The target is NADH dehydrogenase [ubiquinone] 1 alpha subcomplex subunit 2.

Target sequence: MAARALKFPSHLKELRIHLCQKSPASQGVRDFIEKSYVDLKKTNPSTPILIRECSGVNPKVWARFEMGRESSVSLDGLKMDQVSSSINTLVQQR

Starting antibody Fv, with heavy (H:) and light (L:) chains each numbered sequentially: VH: EVQLVQSGAEVKKPGSSVKVSCKASGGRFGFSYVSWVRQAPGQGLEWMGVILAIGGDKDYAQKFQGRVTITADESTSTAYMELSSLRSEDTAVYYCARRALFSEKDGVPYWGQGTLVTVSS VL: NFMLTQPHSVSESPGKTVTISCTRSSGDIEGAYVQWYQQRPGSAPTTVIYRNDERPSGVPDRFSGSIDSSSNSASLTISGLKTEDEADYYCQSQDASTDVRVFGGGTKLTVL

A model of the two together, with the target as the first chain:
């Protein structure tokens, strides 16, 4: 059973997900987006969720907060549930 | 196999608006970025903005912020670009370009045929 | 943001090799993919290189793309030039932190 879509805190201004279109290291990230993106966007309609394909094998997600502060976490080799957990941890930072 | 077909040429008066459509056929529309790019006569390519067709997230070039609106309708596989407060300097060919995510075959940016918009009094 | 600078024009004889440069003014060229587009007169652009060095199906292998981190630039190389290669060529990249795309000014290739 998939968990409820995460509600982003109001101080999160943007989420950017970097992935490779074909590498095994990004498979969990691709799976996460295909399964969860629609529900995430419905739950968080005012928060941009940008999807970027990169040449590297090191998928990563960036969160931009108020005052231009940014943080990131590697998603390299993670499975879909681990990707979800990592994004949750990242976006909850103050 | 992906084709992008744009609406026909338009002649507009200064101060009016134009809305150009870009219909995708073949392949999936939802997980793709659609950019709008224009080219004035004798000039280079100028990026105007982009939309992620699923979810509607978009970004605009600063030059066009406030005058351009880009939208997408997933049910009809069509993206739109509307430019308001037209001036003679907006006379250009307007292109849409689409890149699908998650597919090696569809990852190539593919261009529409272009739409000439002429702004004259 | 940043600029992509291309030579305004280049010319070369059939059968020879030409390289068109695309220099990024700020931020690392490696931070985002570079695409190359060919535009013949009166036609829409078509993609000849995407993701730095990949060719779409149907593009001859005499077209190649490369990245040089030391000069912060991308290059399009066309070997075995043919008269049909005469066109305008644009590089394109994007900001590493946004979806903003930037085009180079374009290079007119003449095959004499």
């Amino acid at each position: 059973m998939a968990a409820r879509a995460l509600k982003f805190p109001s101080h999160l201004k943007e989420l950017r997900i970097h992935l490779c279109q074909k590498s095994p290291a990004s498979q969990g990230v691709r799976d996460f987006i295909e399964k969860s993106y629609v529900d995430l966007k419905k739950t968080n309609p005012s928060t941009p969720i940008l999807i970027r394909e990169c040449s590297g094998v090191n998928p990563k997600v960036w969160a931009r907060f108020e005052m231009g502060r940014e943080s990131s976490v590697s998603l390299d080799g993670l499975k879909m549930d681990q990707v979800s957990s990592s994004i949750n941890t990242l976006v909850q930072q103050r | 196999e992906v084709q992008l077909v744009q609406s026909g040429a338009e002649v507009k008066k200064p101060g009016s608006s134009v809305k150009v459509s870009c219909k995708a056929s073949g392949g999936r529309f939802g997980f793709s970025y659609v950019s709008w790019v224009r080219q004035a006569p004798g000039q280079g390519l100028e990026w105007m903005g982009v939309i992620l067709a699923i979810g509607g997230d978009k970004d605009y070039a600063q030059k066009f912020q406030g005058r351009v609106t880009i939208t997408a309708d997933e049910s009809t596989s069509t993206a739109y670009m509307e430019l308001s407060s037209l001036r003679s300097e907006d006379t250009a060919v307007y292109y849409c370009a689409r890149r699908a995510l998650f597919s090696e075959k569809d990852g190539v940016p593919y261009w529409g045929q272009g739409t000439l918009v002429t702004v004259s009094s | 943001n940043f600029m992509l600078t291309q030579p305004h024009s280049v010319s070369e004889s059939p059968g020879k090799t030409v390289t068109i440069s695309c220099t990024r003014s700020s931020g690392d060229i490696e931070g985002a993919y570079v695409q190359w587009y060919q535009q013949r007169p009166g036609s829409a652009p078509t993609t000849v290189i995407y993701r730095n060095d990949e060719r779409p199906s149907g593009v001859p292998d005499r077209f190649s793309g490369s990245i040089d981190s030391s000069s912060n630039s991308a290059s399009l190389t066309i070997s075995g030039l043919k008269t049909e290669d005469e066109a305008d060529y644009y590089c394109q990249s994007q900001d590493a932190s946004t979806d903003v795309r930037v085009f180079g000014g374009g290079t007119k290739l003449t095959v004499l």

All structures and outcomes here are computed predictions, untested by experiment.

## Candidate 1

Q: In CDR-L3, L:Asp99 forms a salt bridge with target Arg52. What happens when L:D99N removes its charge?

A: Predicted binding is improved, and this becomes the baseline. L:Asn99 only grazes target Arg52, which now pairs with H:Asp57 and H:Asp59, so the heavy chain may offer that arginine better partners. L:Gly31 gains a backbone hydrogen bond to target Ser55. In exchange, H:Asp57 lets go of target Lys41 and Ile49, and H:Phe102 loses its backbone bond to target Glu53.

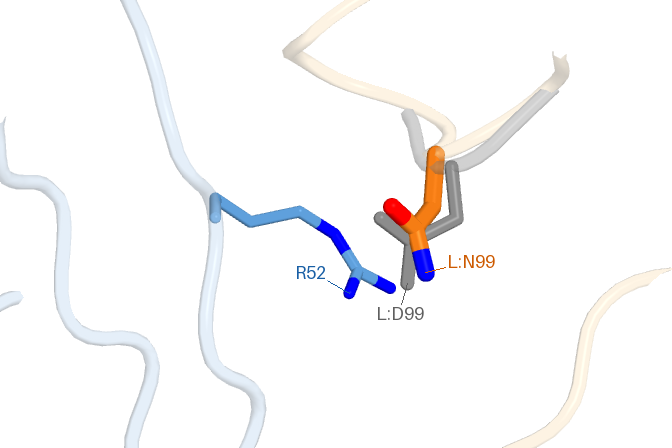
L:D99N beside target Arg52, with the old binder laid onto the new pose, the old side chain gray, the new one orange and the target blue. Here and below, any dashes link polar atoms that lie close in one sampled model; the discussion ignores those that don't recur across predictions.

## Candidate 2

Q: H:Leu52 rests against target Tyr37, H:Gly55 brushes target Tyr37 and Lys41, and L:Arg51 lies against target Gln21 and Lys22. How do H:L52D, H:G55P and L:R51K fare together?

A: The modelled interface deteriorates sharply, and the baseline stays. No reliable placement of the antibody emerges, so contacts cannot explain the result. Plausibly, a charge is unwelcome beside the aromatic ring, or proline distorts CDR-H2.

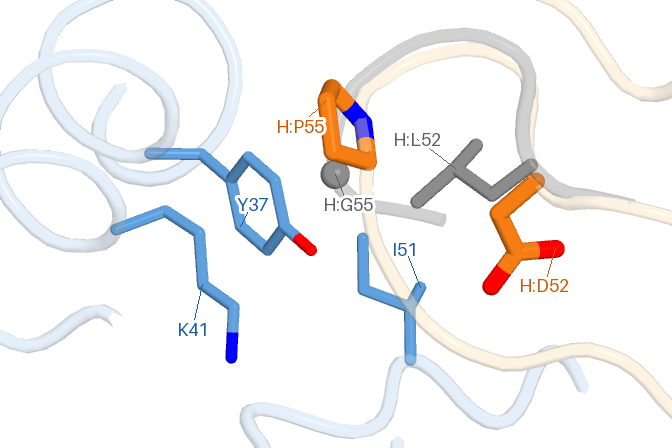
H:L52D and H:G55P laid onto the earlier design's pose, near target Tyr37, Lys41 and Ile51.

## Candidate 3

Q: H:Phe31 sits against target Ile33, Glu34 and Tyr37, while H:Asp57 pairs with target Arg52. What do H:F31Y and H:D57F do?

A: They greatly reduce predicted binding and are dropped. The pose is too uncertain to read. The added hydroxyl may fit poorly against the target helix, and phenylalanine cannot form a salt bridge, but neither replacement is tested alone.

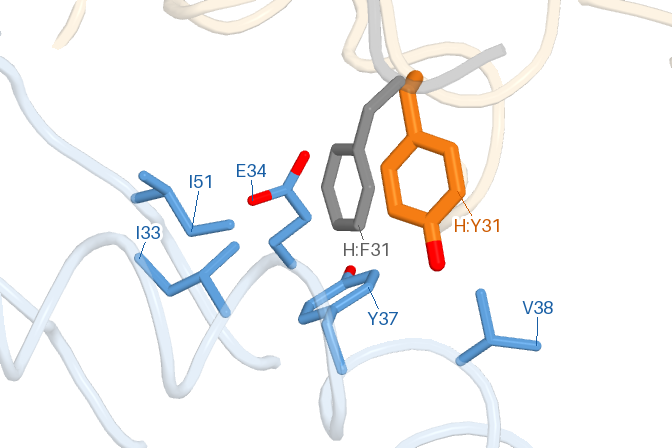
H:F31Y among target Ile33, Glu34, Tyr37, Val38 and Ile51.

## Candidate 4

Q: L:Ala96 in CDR-L3 touches target Cys54. What comes of enlarging it with L:A96V?

A: Predicted binding is essentially unchanged, so the baseline keeps alanine. Valine touches the same cysteine, suggesting that its extra methyl groups add little here. Elsewhere, H:Asp57 trades target Arg52 for Tyr37 and Lys41, and L:Arg51 comes near the like charge of target Lys22.

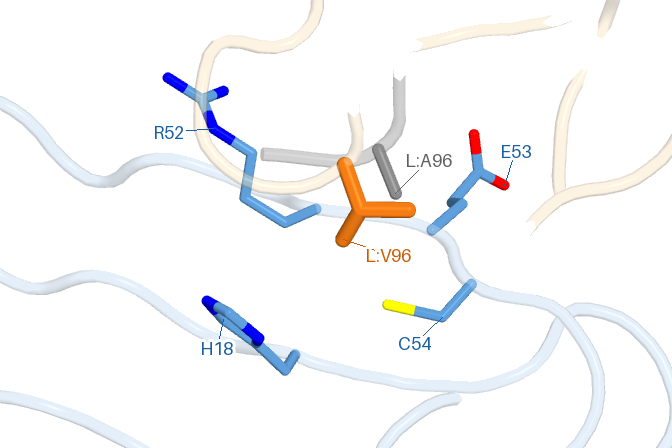
L:A96V with target His18, Arg52, Glu53 and Cys54.

## Candidate 5

Q: Through their backbones, L:Gly31 hydrogen-bonds to target Ser55 and L:Ser97 to target Arg52. How does the design respond to L:G31I with L:S97D?

A: The modelled interface holds about level, and neither replacement is kept. Both hydrogen bonds persist, while L:Arg51 again approaches target Lys22. Because these bonds use the binder's main chain, the side chains probably have considerable freedom.

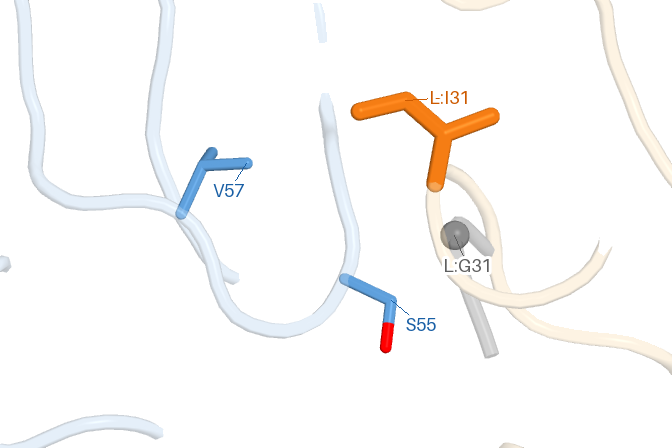
L:G31I beside target Ser55 and Val57.

## Candidate 6

Q: H:Tyr33 hydrogen-bonds to the backbone of target Ile51, and L:Arg51 contacts target Gln21 and Lys22. What follows from H:Y33T and L:R51Y?

A: There is no clear change in predicted binding, and the baseline stands. H:Thr33 makes no lasting contact, while L:Tyr51 covers the same residues as the arginine. L:Gln94 gains a bond to the backbone of target Glu53, H:Asp57 switches from target Arg52 to Tyr37 and Lys41, and H:Ile54 leaves target Tyr37. The bond from H:Tyr33 seems dispensable, though gains could be masking its loss.

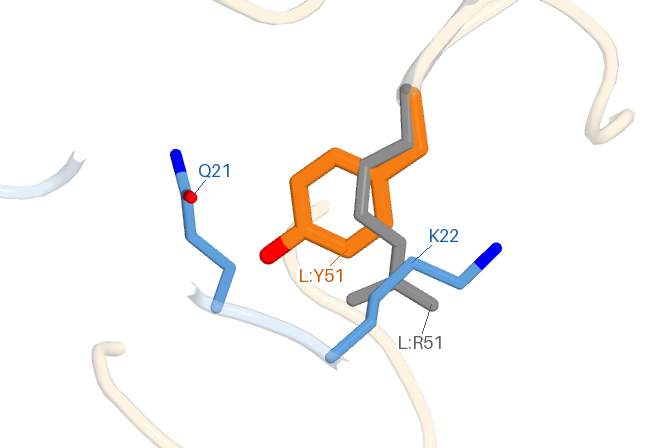
L:R51Y next to target Gln21 and Lys22.

## Candidate 7

Q: In CDR-H3, H:Phe102 nestles against target Leu19, Arg30 and Ile33, while in CDR-L2, L:Arg51 meets target Gln21 and Lys22. What is the effect of H:F102Y plus L:R51D?

A: Predicted binding is severely reduced, and both are discarded. With no dependable pose, the cause is uncertain. The hydroxyl might be costly to bury in a partly hydrophobic site, but the light-chain charge reversal could also contribute.

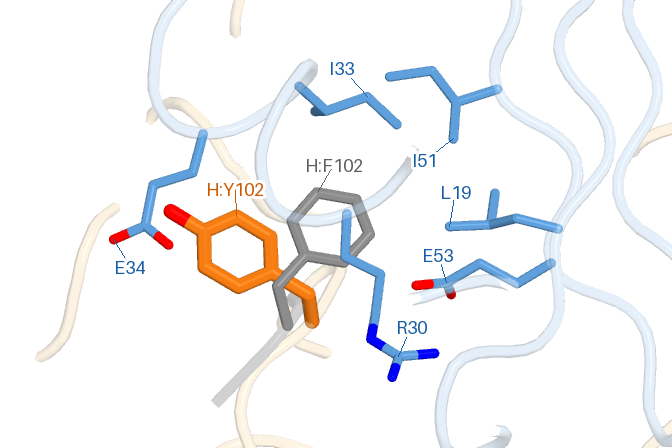
H:F102Y among target Leu19, Arg30, Ile33 and Glu34.

## Candidate 8

Q: H:Tyr33 bonds to the backbone of target Ile51, L:Ala96 touches target Cys54, and the L:Ser97 backbone bonds to target Arg52. Where do H:Y33F, L:A96V and L:S97E lead?

A: The modelled interface improves, and all three enter the baseline. H:Phe33 lies against target Ile51 and Glu53, L:Val96 reaches target Glu53 as well as Cys54, and L:Glu97 keeps the backbone bond. H:Asp57 leaves target Arg52 for Tyr37, Lys41 and the Ile49 backbone. Closer packing along the target strand is a likely reason, though no single replacement can take the credit, and L:A96V alone makes little difference.

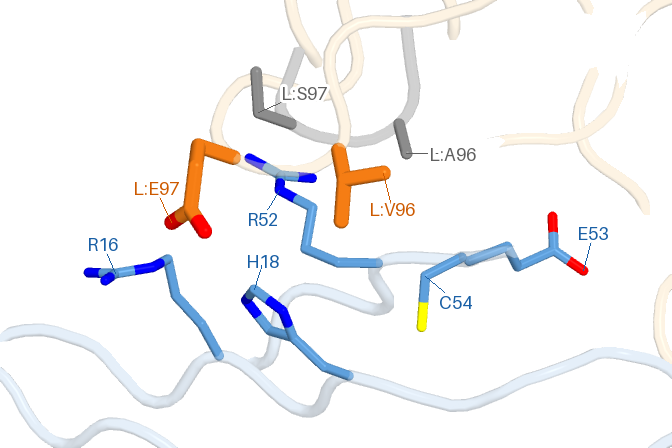
L:A96V and L:S97E near target Arg16, His18, Arg52, Glu53 and Cys54.

## Candidate 9

Q: L:Val96 contacts target Glu53 and Cys54, L:Thr98 skims target Arg52, and L:Asn99 leans on that same arginine. What if L:V96Y, L:T98Y and L:N99W make all three aromatic?

A: A large reduction in predicted binding follows, so none is retained. L:Tyr96 shifts to target Arg52, L:Tyr98 reaches target Glu14, Arg16 and Leu50, and L:Trp99 meets target Leu50 and Ile51, bonding to the latter's backbone. However, H:Phe33 loses target Ile51 and Glu53, and H:Asp57 loses target Leu50. The bulkier CDR-L3 appears to crowd the heavy chain off the strand.

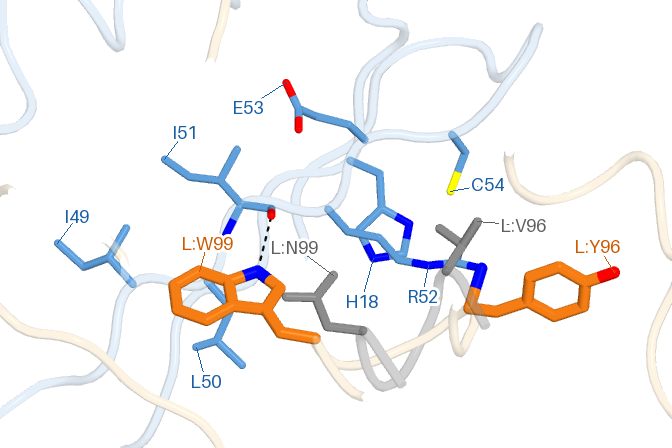
L:V96Y and L:N99W along target Ile49 to Cys54.

## Candidate 10

Q: In CDR-L1, L:Gly31 shares a main-chain hydrogen bond with target Ser55. Does adding a methyl group through L:G31A matter?

A: Predicted binding stays about the same, and glycine remains in the baseline. Alanine preserves the bond, as isoleucine does, which supports the idea that this contact depends little on the side chain.

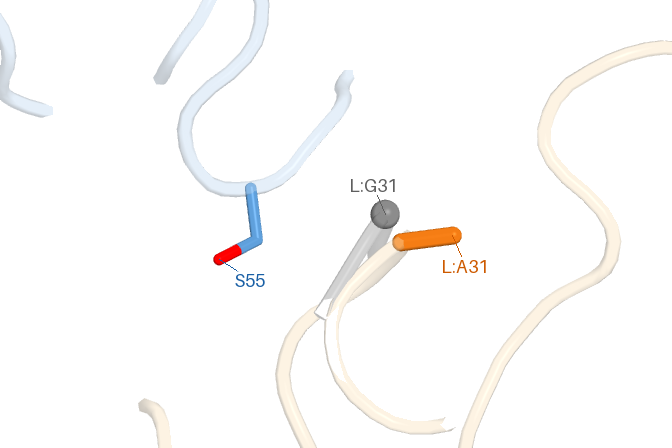
L:G31A beside target Ser55.

## Candidate 11

Q: H:Leu101 rests on target Ile51, while L:Gly31 and L:Gln94 bond to the backbones of target Ser55 and Glu53, respectively. How do H:L101R, L:G31A and L:Q94Y turn out?

A: The modelled interface deteriorates badly, leaving the baseline in place. H:Arg101 contacts target Glu34 instead of Ile51. Both hydrogen bonds survive and L:Tyr94 presses against target Glu53, but H:Ile54, H:Asp57 and L:Val96 all lose some packing. Since L:G31A alone is tolerated, the likelier causes are a charge replacing the hydrophobic leucine, the tyrosine's bulk, or both.

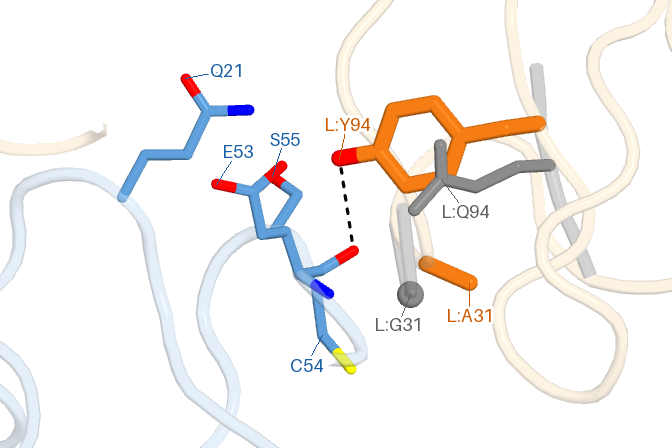
L:Q94Y and L:G31A with target Gln21, Glu53, Cys54 and Ser55.

## Candidate 12

Q: In CDR-H2, H:Asp57 forms a salt bridge with target Lys41, hydrogen-bonds to target Tyr37 and the Ile49 backbone, and touches target Leu50. What does H:D57G do?

A: It strongly reduces predicted binding and is rejected. Glycine keeps no stable contact with the target. This lone replacement shows that the position matters, most likely because the carboxylate fastens the loop to the target, although glycine's flexibility may add to the cost.

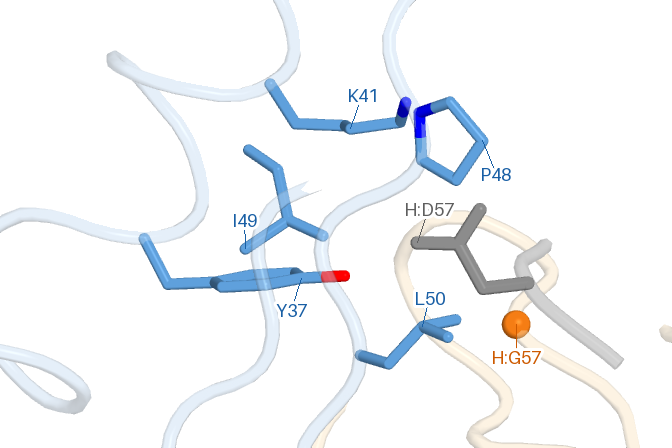
H:D57G near target Tyr37, Lys41, Pro48, Ile49 and Leu50.

## Candidate 13

Q: H:Arg28 only just reaches target Glu34, H:Phe102 lies against target Arg30, Ile33 and Glu34, and L:Asn99 contacts target Arg52. What results from H:R28Y, H:F102Y and L:N99Q?

A: Predicted binding is much reduced, and the baseline holds. H:Tyr28 finds no consistent partner, H:Tyr102 sits against target Leu19, Arg30 and Ile33, and L:Gln99 stays on target Arg52. L:Val96 loses target Glu53. These modest shifts hardly explain so large an effect. H:F102Y is suspect because candidate 7 shares it, but it is not isolated in either.

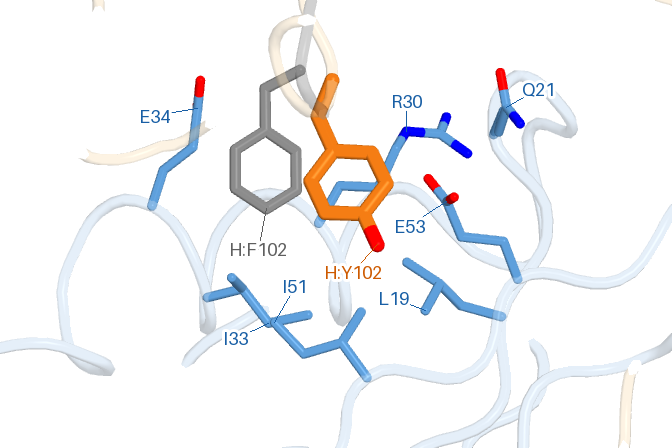
H:F102Y with target Leu19, Gln21, Arg30, Ile33 and Glu34.

## Candidate 14

Q: H:Phe31 spans target Ile33, Glu34, Tyr37 and Val38, and H:Arg99 forms a salt bridge with target Glu53. How does a design with H:F31R and H:R99H compare?

A: The modelled interface deteriorates, and the pair is set aside. H:Arg31 forms a salt bridge with target Glu34 and bonds to its backbone, while H:His99 touches and hydrogen-bonds to target Glu53. H:Ser103 gains a bond to target Glu34, H:Phe102 shifts toward target Leu19 and Gln21, and L:Val96 loses target Glu53. The new polar contacts probably fail to repay the lost aromatic packing, the lost CDR-H3 salt bridge, or both.

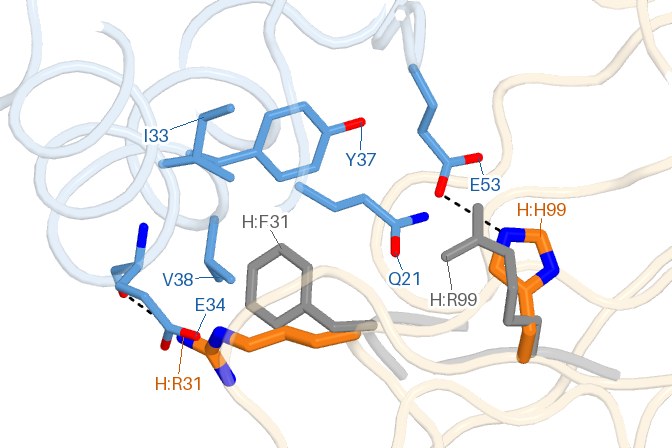
H:F31R and H:R99H near target Ile33, Glu34, Tyr37, Val38 and Glu53.

## Candidate 15

Q: H:Phe33 covers target Ile51 and Glu53, while H:Asp57 engages target Tyr37, Lys41, Ile49 and Leu50. What happens with H:F33Q and H:D57I?

A: Predicted binding is reduced steeply, and neither is adopted. The complex has no trustworthy pose. Isoleucine, like phenylalanine and glycine, cannot supply the aspartate's polar contacts, which is a plausible cause, though losing the H:Phe33 ring may also hurt.

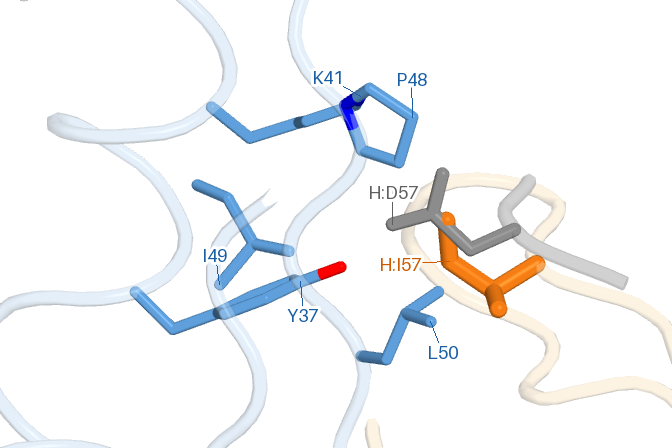
H:D57I beside target Tyr37, Lys41, Pro48, Ile49 and Leu50.

## Candidate 16

Q: H:Asp57 pairs with target Lys41 and also contacts target Tyr37, Ile49 and Leu50, while L:Gly31 bonds to the backbone of target Ser55. What do H:D57E and L:G31E bring?

A: Predicted binding is improved, and both join the baseline. H:Glu57 retains the salt bridge and its contacts with target Ile49 and Leu50, giving up the bond to target Tyr37 but reaching target Pro48. L:Glu31 keeps the backbone bond, and L:Tyr33 gains contact with target Lys22. The longer acid may fit better in CDR-H2, but the two replacements cannot be separated.

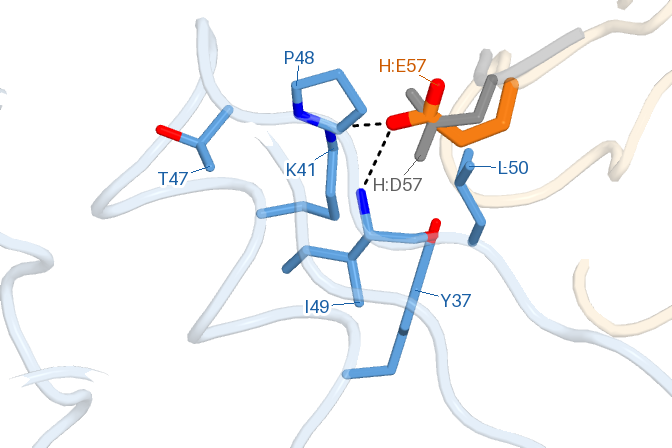
H:D57E among target Tyr37, Lys41, Pro48, Ile49 and Leu50.

## The overall best design

Candidate 16 ranks highest, with predicted binding greatly improved over the start. It carries H:Y33F, H:D57E, L:G31E, L:A96V, L:S97E and L:D99N.

Its sequence: VH: EVQLVQSGAEVKKPGSSVKVSCKASGGRFGFSFVSWVRQAPGQGLEWMGVILAIGGEKDYAQKFQGRVTITADESTSTAYMELSSLRSEDTAVYYCARRALFSEKDGVPYWGQGTLVTVSS VL: NFMLTQPHSVSESPGKTVTISCTRSSGDIEEAYVQWYQQRPGSAPTTVIYRNDERPSGVPDRFSGSIDSSSNSASLTISGLKTEDEADYYCQSQDVETNVRVFGGGTKLTVL

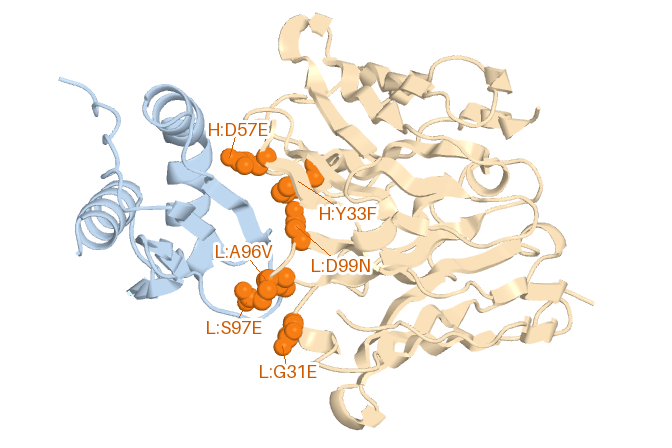
The whole final complex, with the target pale blue, the binder pale orange and side chains that differ from the start as orange spheres.

## What this target wants from a binder

The predictions favor hydrophobic side chains over the target helix around Ile33 and Tyr37 and the strand at target Ile51. H:Phe31, H:Phe33, H:Leu52, H:Ile54, H:Leu101 and H:Phe102 supply this core, although the evidence comes from contacts and combined replacements.

Around it, they favor complementary charges. The clearest case is an acid at heavy position 57, facing target Lys41. In the best model, H:Asp59 also pairs with target Arg52, H:Arg99 with target Glu53, H:Arg28 with target Glu34, and L:Glu54 with target Lys22. Yet at light position 99, neutral asparagine is preferred to a salt-bridging aspartate. Light positions 31 and 97 bond through their backbones and accept varied side chains.

The predictions argue against removing the acid at heavy position 57 or filling CDR-L3 with large aromatics. Less certainly, they also disfavor charges at heavy positions 31, 52 and 101, and tyrosine in place of H:Phe31 or H:Phe102.